Student: What is the target, and where does the binder sit?

Tutor: It is a bacterial anti-sigma factor antagonist, and the binder, a nanobody, sits against a patch of helices and their neighbouring loops. All structures and outcomes here are a model's predictions, plausible but not verified by measurement.

Student: The target's sequence is: MLDIRLGENGEVVLSGRLDAVQAAKVQGFLDGLAEPRVMDFKELEYISSAGLGVLLKTQKRIAANGALKLINVSKHIGDVFNYSGLDQIFDIELMDT

The starting nanobody is: QVQLVESGGGSVQAGGSLRLSCVASGDISNIFALGWFRQAPGKEREGVAALFLSVGLTYYADSVKGRFTVSLDNAKNTVYLQMNSLKPEDTALYYCAATTVLTGPGGRDFYERYWGQGTQVTVSA

Here is the predicted structure of the unmutated complex.
Amino acid sequence: MLDIRLGENGEVVLSGRLDAVQAAKVQGFLDGLAEPRVMDFKELEYISSAGLGVLLKTQKRIAANGALKLINVSKHIGDVFNYSGLDQIFDIELMDT
Amino acid sequence: QVQLVESGGGSVQAGGSLRLSCVASGDISNIFALGWFRQAPGKEREGVAALFLSVGLTYYADSVKGRFTVSLDNAKNTVYLQMNSLKPEDTALYYCAATTVLTGPGGRDFYERYWGQGTQVTVSA
Repeated sequence: MLDIRLGENGEVVLSGRLDAVQAAKVQGFLDGLAEPRVMDFKELEYISSAGLGVLLKTQKRIAANGALKLINVSKHIGDVFNYSGLDQIFDIELMDT
Repeated sequence: QVQLVESGGGSVQAGGSLRLSCVASGDISNIFALGWFRQAPGKEREGVAALFLSVGLTYYADSVKGRFTVSLDNAKNTVYLQMNSLKPEDTALYYCAATTVLTGPGGRDFYERYWGQGTQVTVSA
């Protein structure tokens, strides 16, 4: 199960599991935004390689406007970004301890 | 398992060019990303350039944009780093890196990073 919405400050808020089944829904939501800039991962429990592909495709679309900023990224999701090399592309803020 | 073997390093004067090669072998069908890192003495290893194969996105560190080009020859399973307009600050040990992804039981992805042994690039003033 996955929820995606805009927060009070225009950030994209993800909750639940961004797996292969949910990837198309998330891509559709992001494609509807002209310039997504900040994504909040506080309630995101899991992201698959298909989910990473959604983020990469969105980054490619908005590249002229700088890196997507990902906030409240948990340790284990941050490790996924590190192992995949995506920490080179995105502006990642790990969740405060 | 993935094996990475770099070549093409060497010494060059500032303004010169080098092309690094990295041949990937083993279980290469699940590679998600291929790229280059470098580490200068006393510094942290840093990303230089990468290919993210699922979407065809290339990444370059700001310090190398416009001077370095990463490319892939699928027929030879070889990633290249063309390094032009080299500067003394480009001096480092350059590593090829690959990230694989496997989907396991329950649909859970497992990532693994593989490194080559590195090839030295030295740029003299």

Numbering runs sequentially along each chain, with no antibody scheme, and every replacement is in the binder, made on the best design so far.

Take L57F in CDR2 and P105S in CDR3. L57 touches target L56, K60 and I89; P105 has no steady contact. True or false: the pair is predicted to favor binding.

Tutor: True, and both are kept. F57 holds those contacts and adds target Q59. The broader ring probably covers more of the helix, though P105S may contribute too.

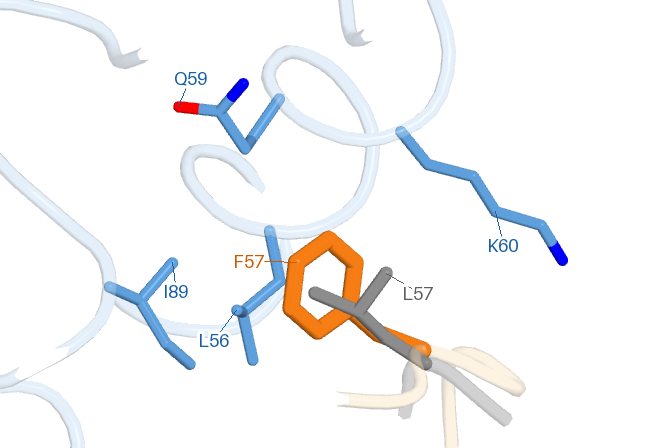
L57F beside target L56, Q59, K60 and I89, with the old side chain gray, the new one orange and target residues blue. These views use one predicted model apiece and draw its polar contacts as dashes; the description keeps to bonds found in a majority of the models.

Student: Next, F52L and Y59H in CDR2. F52 rests on target L56, G85, L86 and I89, and Y59 on target Q88 and I89. How does the computed favorability of binding change?

Tutor: It drops sharply. The model cannot place this binder reliably, so there are no contacts to interpret. Shrinking both side chains may leave a largely hydrophobic patch poorly covered.

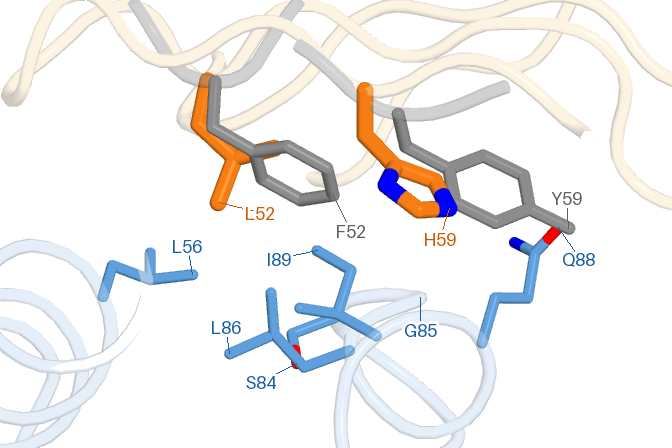
F52L and Y59H near target L56, L86, Q88 and I89.

Student: V55 in CDR2 touches target G53, L56 and K57, while R113 in CDR3 hydrogen-bonds to the target's N82 backbone. Evaluate V55Q with R113H: better, worse or equivalent?

Tutor: Far worse, by prediction. Q55 loses target K57. H113 bonds to the target's Y83 backbone instead and touches Y83 and S84, while binder Y111 loses Y83. Histidine may disturb its neighbour, or polar glutamine may suit the helix poorly.

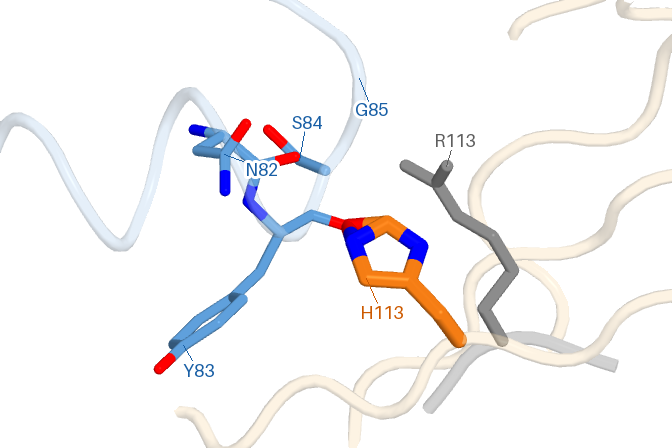
R113H beside target N82, Y83 and S84.

Student: Would V55F with Y59W bind any differently? The old residues meet target G53, L56 and K57, and target Q88 and I89, respectively.

Tutor: Essentially no differently, the model predicts, so neither is kept. F55 loses target K57, W59 retains both partners, and binder D109 loses target S48. The larger rings seem to fit without reaching anything new.

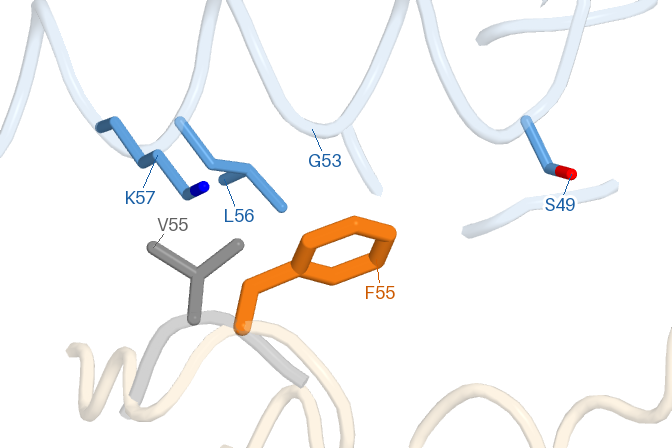
V55F beside target G53, L56 and K57.

Student: Now F57R, T99S and Y111F. F57 covers target L56, Q59, K60 and I89. In CDR3, T99 touches target S84, and Y111 target L52, V80, Y83 and S84. True or false: these should favor binding.

Tutor: False; they are predicted to disfavor it greatly, and no trustworthy arrangement emerges. Arginine would put a positive charge near target K60, a plausible cause, but three simultaneous replacements leave that unsettled.

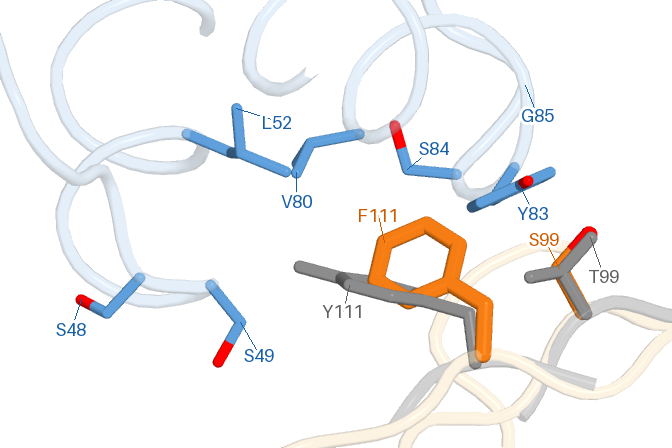
Y111F and T99S, laid onto the earlier design's pose, near target L52, V80, Y83 and S84.

Student: D109 in CDR3 touches target S48 and hydrogen-bonds to S49's side chain and backbone. Y111 lies against target L52, V80, Y83 and S84. What do D109E and Y111S do to predicted favorability?

Tutor: It falls a long way. E109 keeps those bonds and adds one with target Y46, and binder R113 gains one to the target's Y83 backbone. But S111 only grazes target Y83 and S84. Extra hydrogen bonds apparently cannot make up for the missing ring.

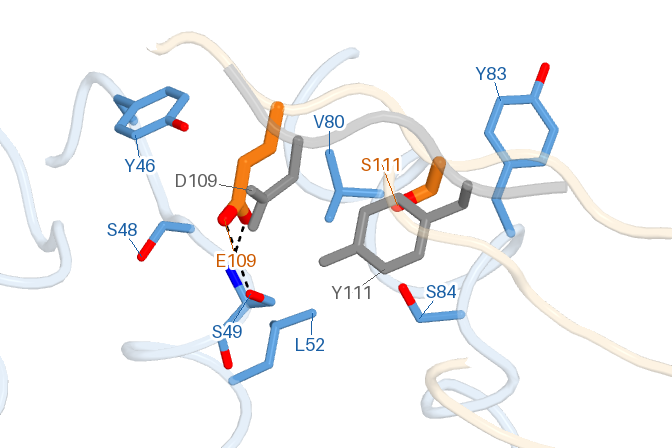
D109E and Y111S near target Y46, S49, L52, V80 and Y83.

Student: How do you rate F32Y with R108S? F32 in CDR1 contacts target L52 and S84, and R108 in CDR3 leans on target Y46.

Tutor: As a worse binder, in the model. Y32 adds target S49, but S108 hardly reaches Y46, and binder T99 loses target S84. Serine may be too short, or the new hydroxyl at 32 may crowd its surroundings.

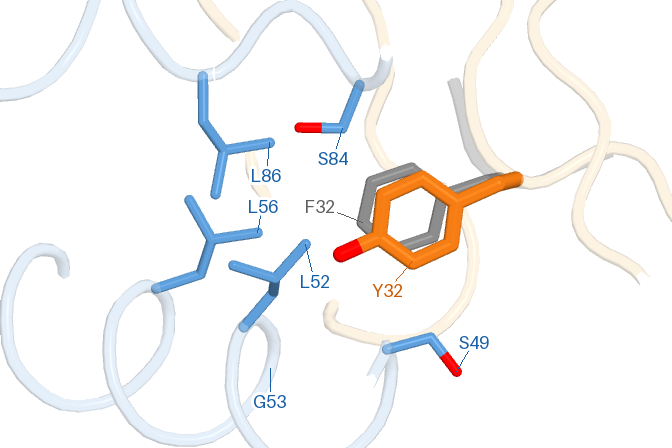
F32Y beside target S49, L52 and S84.

Student: Would F52Y with Y111F change binding? F52 meets target L56, G85, L86 and I89; Y111 meets target L52, V80, Y83 and S84.

Tutor: Yes, it is predicted to be stronger, and both carry forward. Y52 hydrogen-bonds to the target backbone at S84 and G85. F111 gains target S49 and loses Y83, while binder G107 loses its bond to target Y46. Both rings survive, so the gain may come from where a hydroxyl sits, though either replacement could be responsible.

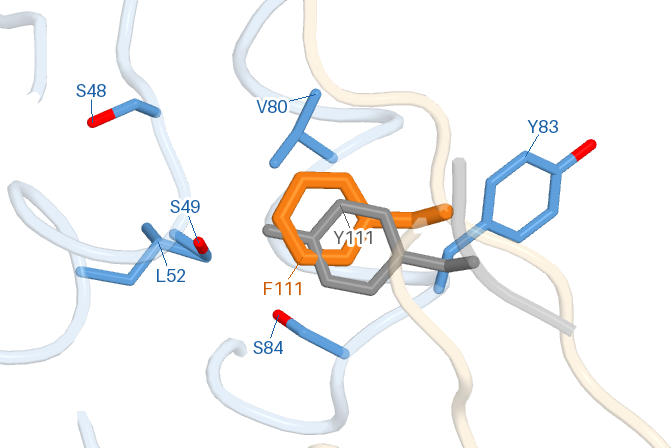
Y111F among target S49, L52, V80, Y83 and S84.

Student: Consider T99I, T100V and G104D in CDR3. T99 now bonds to the target's Y83 backbone and touches S84; the others have no steady contact. True or false: the model favors this design.

Tutor: True, and it becomes the best design so far. I99 keeps target S84 but gives up the hydrogen bond, and binder R113 regains its bond to target N82. V100 and D104 make no lasting contact. The contacts explain little; the loop's shape may matter.

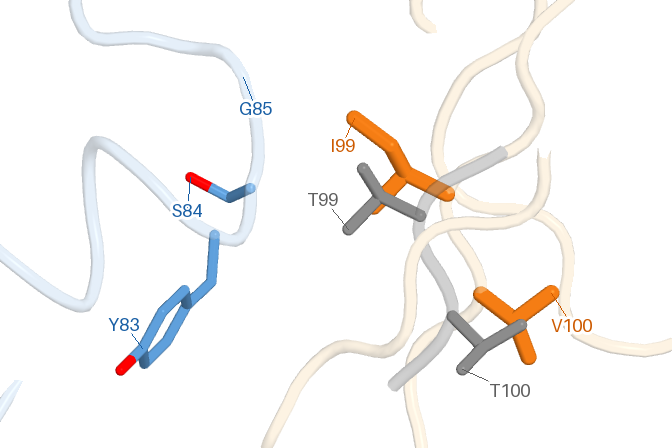
T99I and T100V near target Y83, S84 and G85.

Student: Y52 touches target L56, L86 and I89 and bonds to G85's backbone. F111 now touches target S49, L52, V80, Y83 and S84. How do Y52F and F111M affect computed favorability?

Tutor: It goes down. F52 loses the bond, M111 loses target V80, and binder F32 loses target S84, although binder D109 and R113 gain hydrogen bonds. Flexible methionine may fill the hydrophobic surface less well than a ring, but its effect is not isolated.

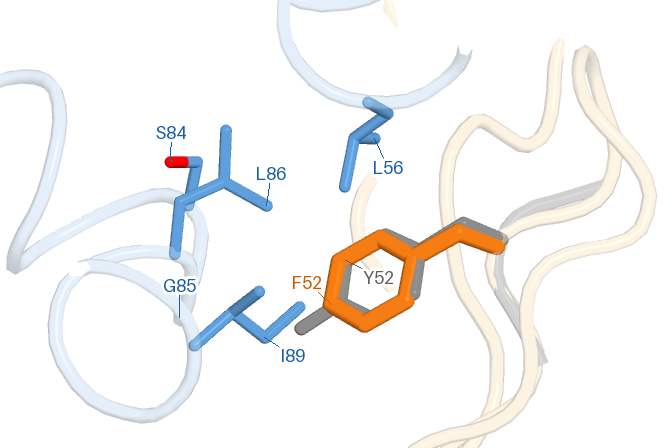
Y52F beside target L56, G85, L86 and I89.

Student: Evaluate Y52T, D109Y and F111L. Y52 and F111 have the contacts I just listed, and D109 touches target S48 and bonds to Y46 and S49.

Tutor: A much worse binder by prediction, with no dependable placement on the target. Removing both rings and the aspartate probably takes away too many anchors at once.

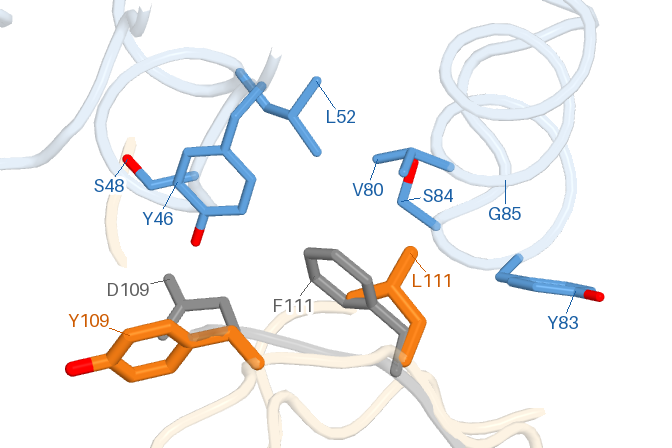
D109Y and F111L, laid onto the earlier design's pose, near target Y46, S48, L52 and V80.

Student: G56 in CDR2 bonds through its backbone to target K60, and D109 to target Y46 and S49. Would G56W with D109F bind differently?

Tutor: Yes, more weakly, the model suggests. W56 scarcely meets K60. F109 lies along target Y46, I47, S48 and S49 without hydrogen bonds, and binder V101 and R108 lose their contacts. Bulk seems a poor substitute for those polar links.

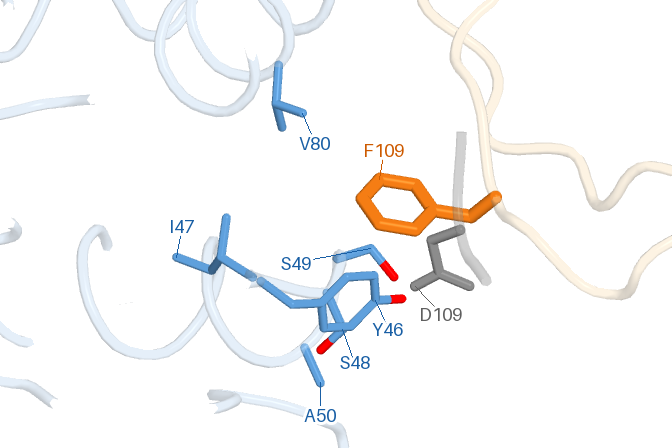
D109F beside target Y46, I47, S48 and S49.

Student: Try Y52W, V55I and G56D. Y52 meets target L56, G85, L86 and I89, V55 target G53 and L56, and G56 target K60. True or false: predicted binding improves.

Tutor: False; it weakens. Yet W52 keeps its neighbours and bonds to the target's S84 backbone instead of G85, I55 retains both partners, and D56 adds a salt bridge with K60. Binder V101 loses target S49, but the contacts do not really explain the decline.

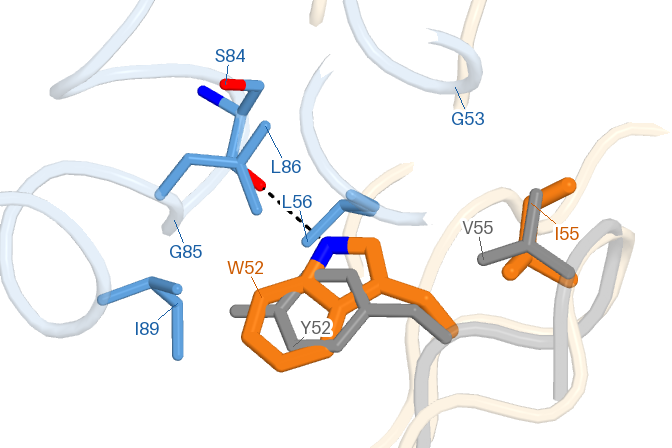
Y52W and V55I near target G53, L56, S84, L86 and I89.

Student: G107 in CDR3 only brushes target Y46, while D109 bonds to target Y46 and S49. Where does modelled favorability go with G107M and D109F?

Tutor: Steeply down. M107 gains nothing, F109 again makes no hydrogen bonds, binder R108 loses target Y46, and binder F111 loses target S49. The lost bonds are a likely cost, and replacing glycine may also strain the loop.

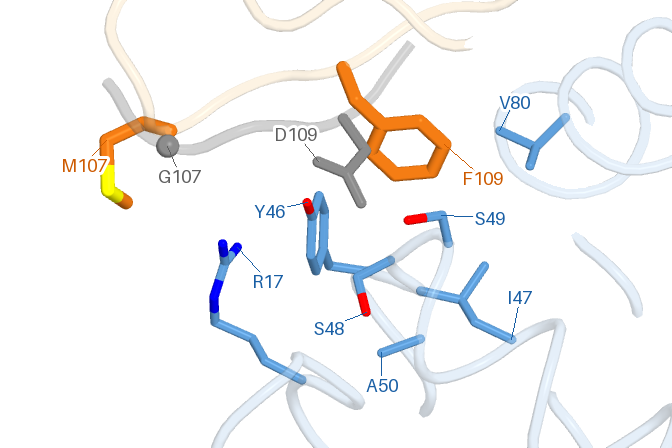
D109F and G107M near target Y46, I47, S48 and S49.

Student: What is the verdict on Y52F with G106S? Y52 bonds to the target's G85 backbone and touches L56, L86 and I89; G106 has no steady partner.

Tutor: Equivalent, as computed, so neither is adopted. F52 loses the bond but touches all four residues, S106 stays out of steady contact, and binder V55 gains target K57. The ring at 52 seems to matter more than its hydroxyl, which casts suspicion on F111M in the earlier pairing.

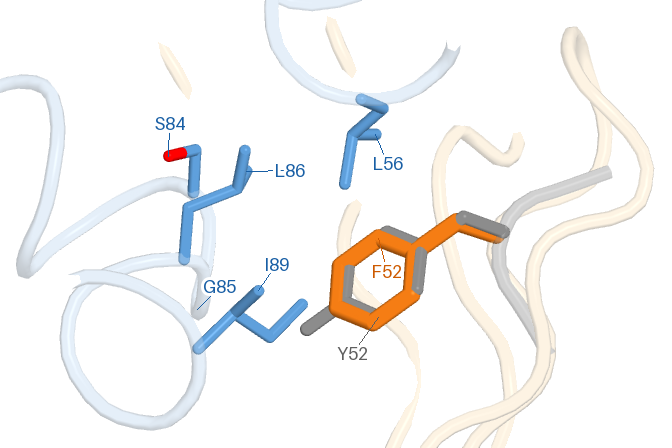
Y52F near target L56, S84, G85, L86 and I89.

Student: Would Y52F, F57L and R108V alter binding? Y52 is as before, F57 covers target L56, Q59, K60 and I89, and R108 touches target Y46 close to the like-charged R17.

Tutor: Yes, it is expected to weaken. F52 lacks the G85 bond, L57 trades target Q59 and I89 for K57, and binder G56 loses its bond to K60. V108 keeps Y46 without the charge. The smaller side chain at 57 is a reasonable suspect.

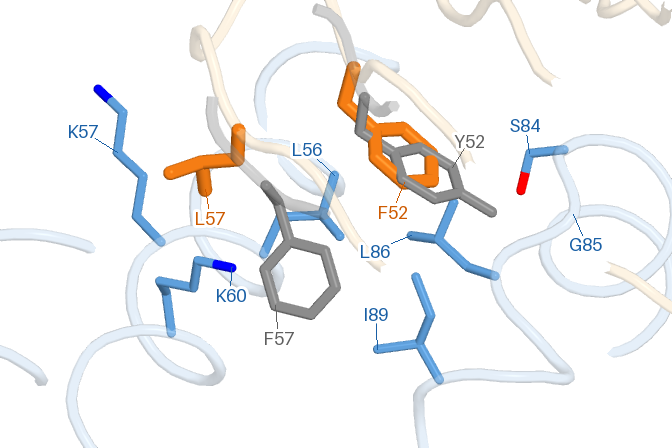
Y52F and F57L near target L56, K57, K60 and I89.

Student: Take F57V and D109Y, where F57 spans target L56, Q59, K60 and I89, and D109 bonds to target Y46 and S49. True or false: the prediction favors them.

Tutor: False, by a wide margin. V57 retains only L56 and K60. Y109 touches target Y46, I47, S48 and V80 and bonds to I47's backbone, but loses S49. Binder G56, V101 and R108 also lose contacts, so both loops probably sit less well.

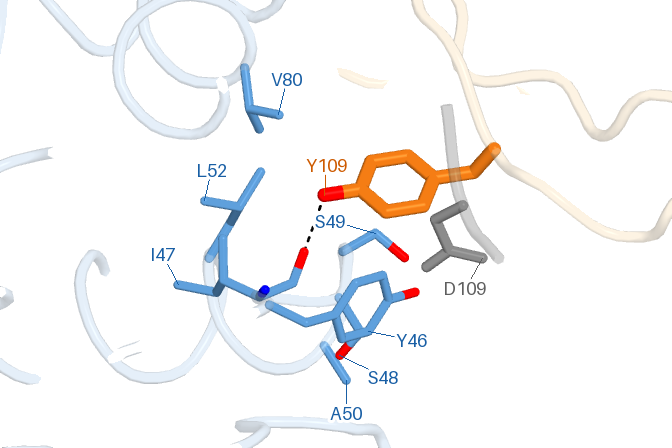
D109Y beside target Y46, I47, S48, S49 and V80.

Student: How is computed favorability affected by Y52V and R108W? Y52 meets target L56, G85, L86 and I89, and R108 lies on target Y46 near R17.

Tutor: It drops greatly. W108 touches both R17 and Y46, but V52 reaches only L56, and binder G56 and V101 lose their contacts. Valine is probably too short to span the patch.

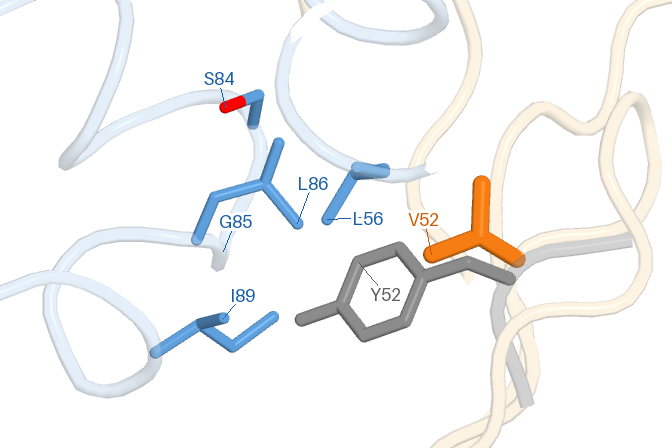
Y52V near target L56, G85, L86 and I89.

Student: Which design is best overall?

Tutor: The one carrying F52Y, L57F, T99I, T100V, G104D, P105S and Y111F. It is predicted to bind far better than the start, with moderate confidence in its interface.

Its sequence is: QVQLVESGGGSVQAGGSLRLSCVASGDISNIFALGWFRQAPGKEREGVAALYLSVGFTYYADSVKGRFTVSLDNAKNTVYLQMNSLKPEDTALYYCAAIVVLTDSGGRDFFERYWGQGTQVTVSA

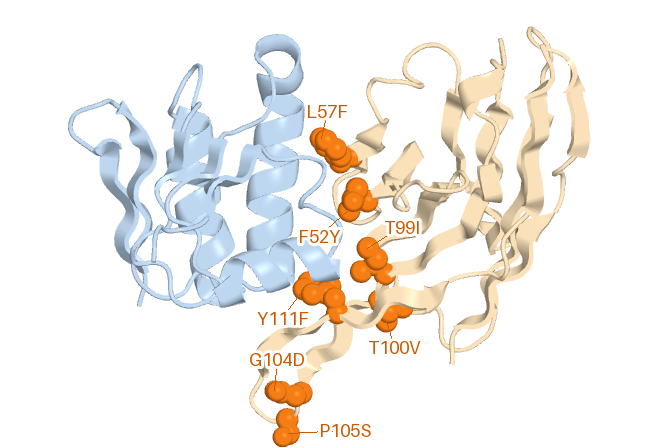
The final complex, with the target pale blue, the binder pale orange and side chains that differ from the start as orange spheres.

Student: So what does this target want from a binder?

Tutor: The predictions favor aromatic rings over its hydrophobic patches: tyrosine or phenylalanine at binder position 52 against target L56, L86 and I89, phenylalanine at 57 reaching target Q59 and I89, and phenylalanine at 111 over target L52, V80 and Y83. Binder F32 and Y59 extend that cover, and 55 and 59 appear to tolerate larger rings.

At the polar edges, they favor binder D109 bonding to target S49, G56 to target K60, and R113 to the target's N82 backbone.

They disfavor smaller or non-aromatic side chains at 52, 57 and 111, and aromatic ones at 109. An added salt bridge or hydrogen bond is no guarantee of a gain. Since the replacements all come in groups, each preference remains an inference.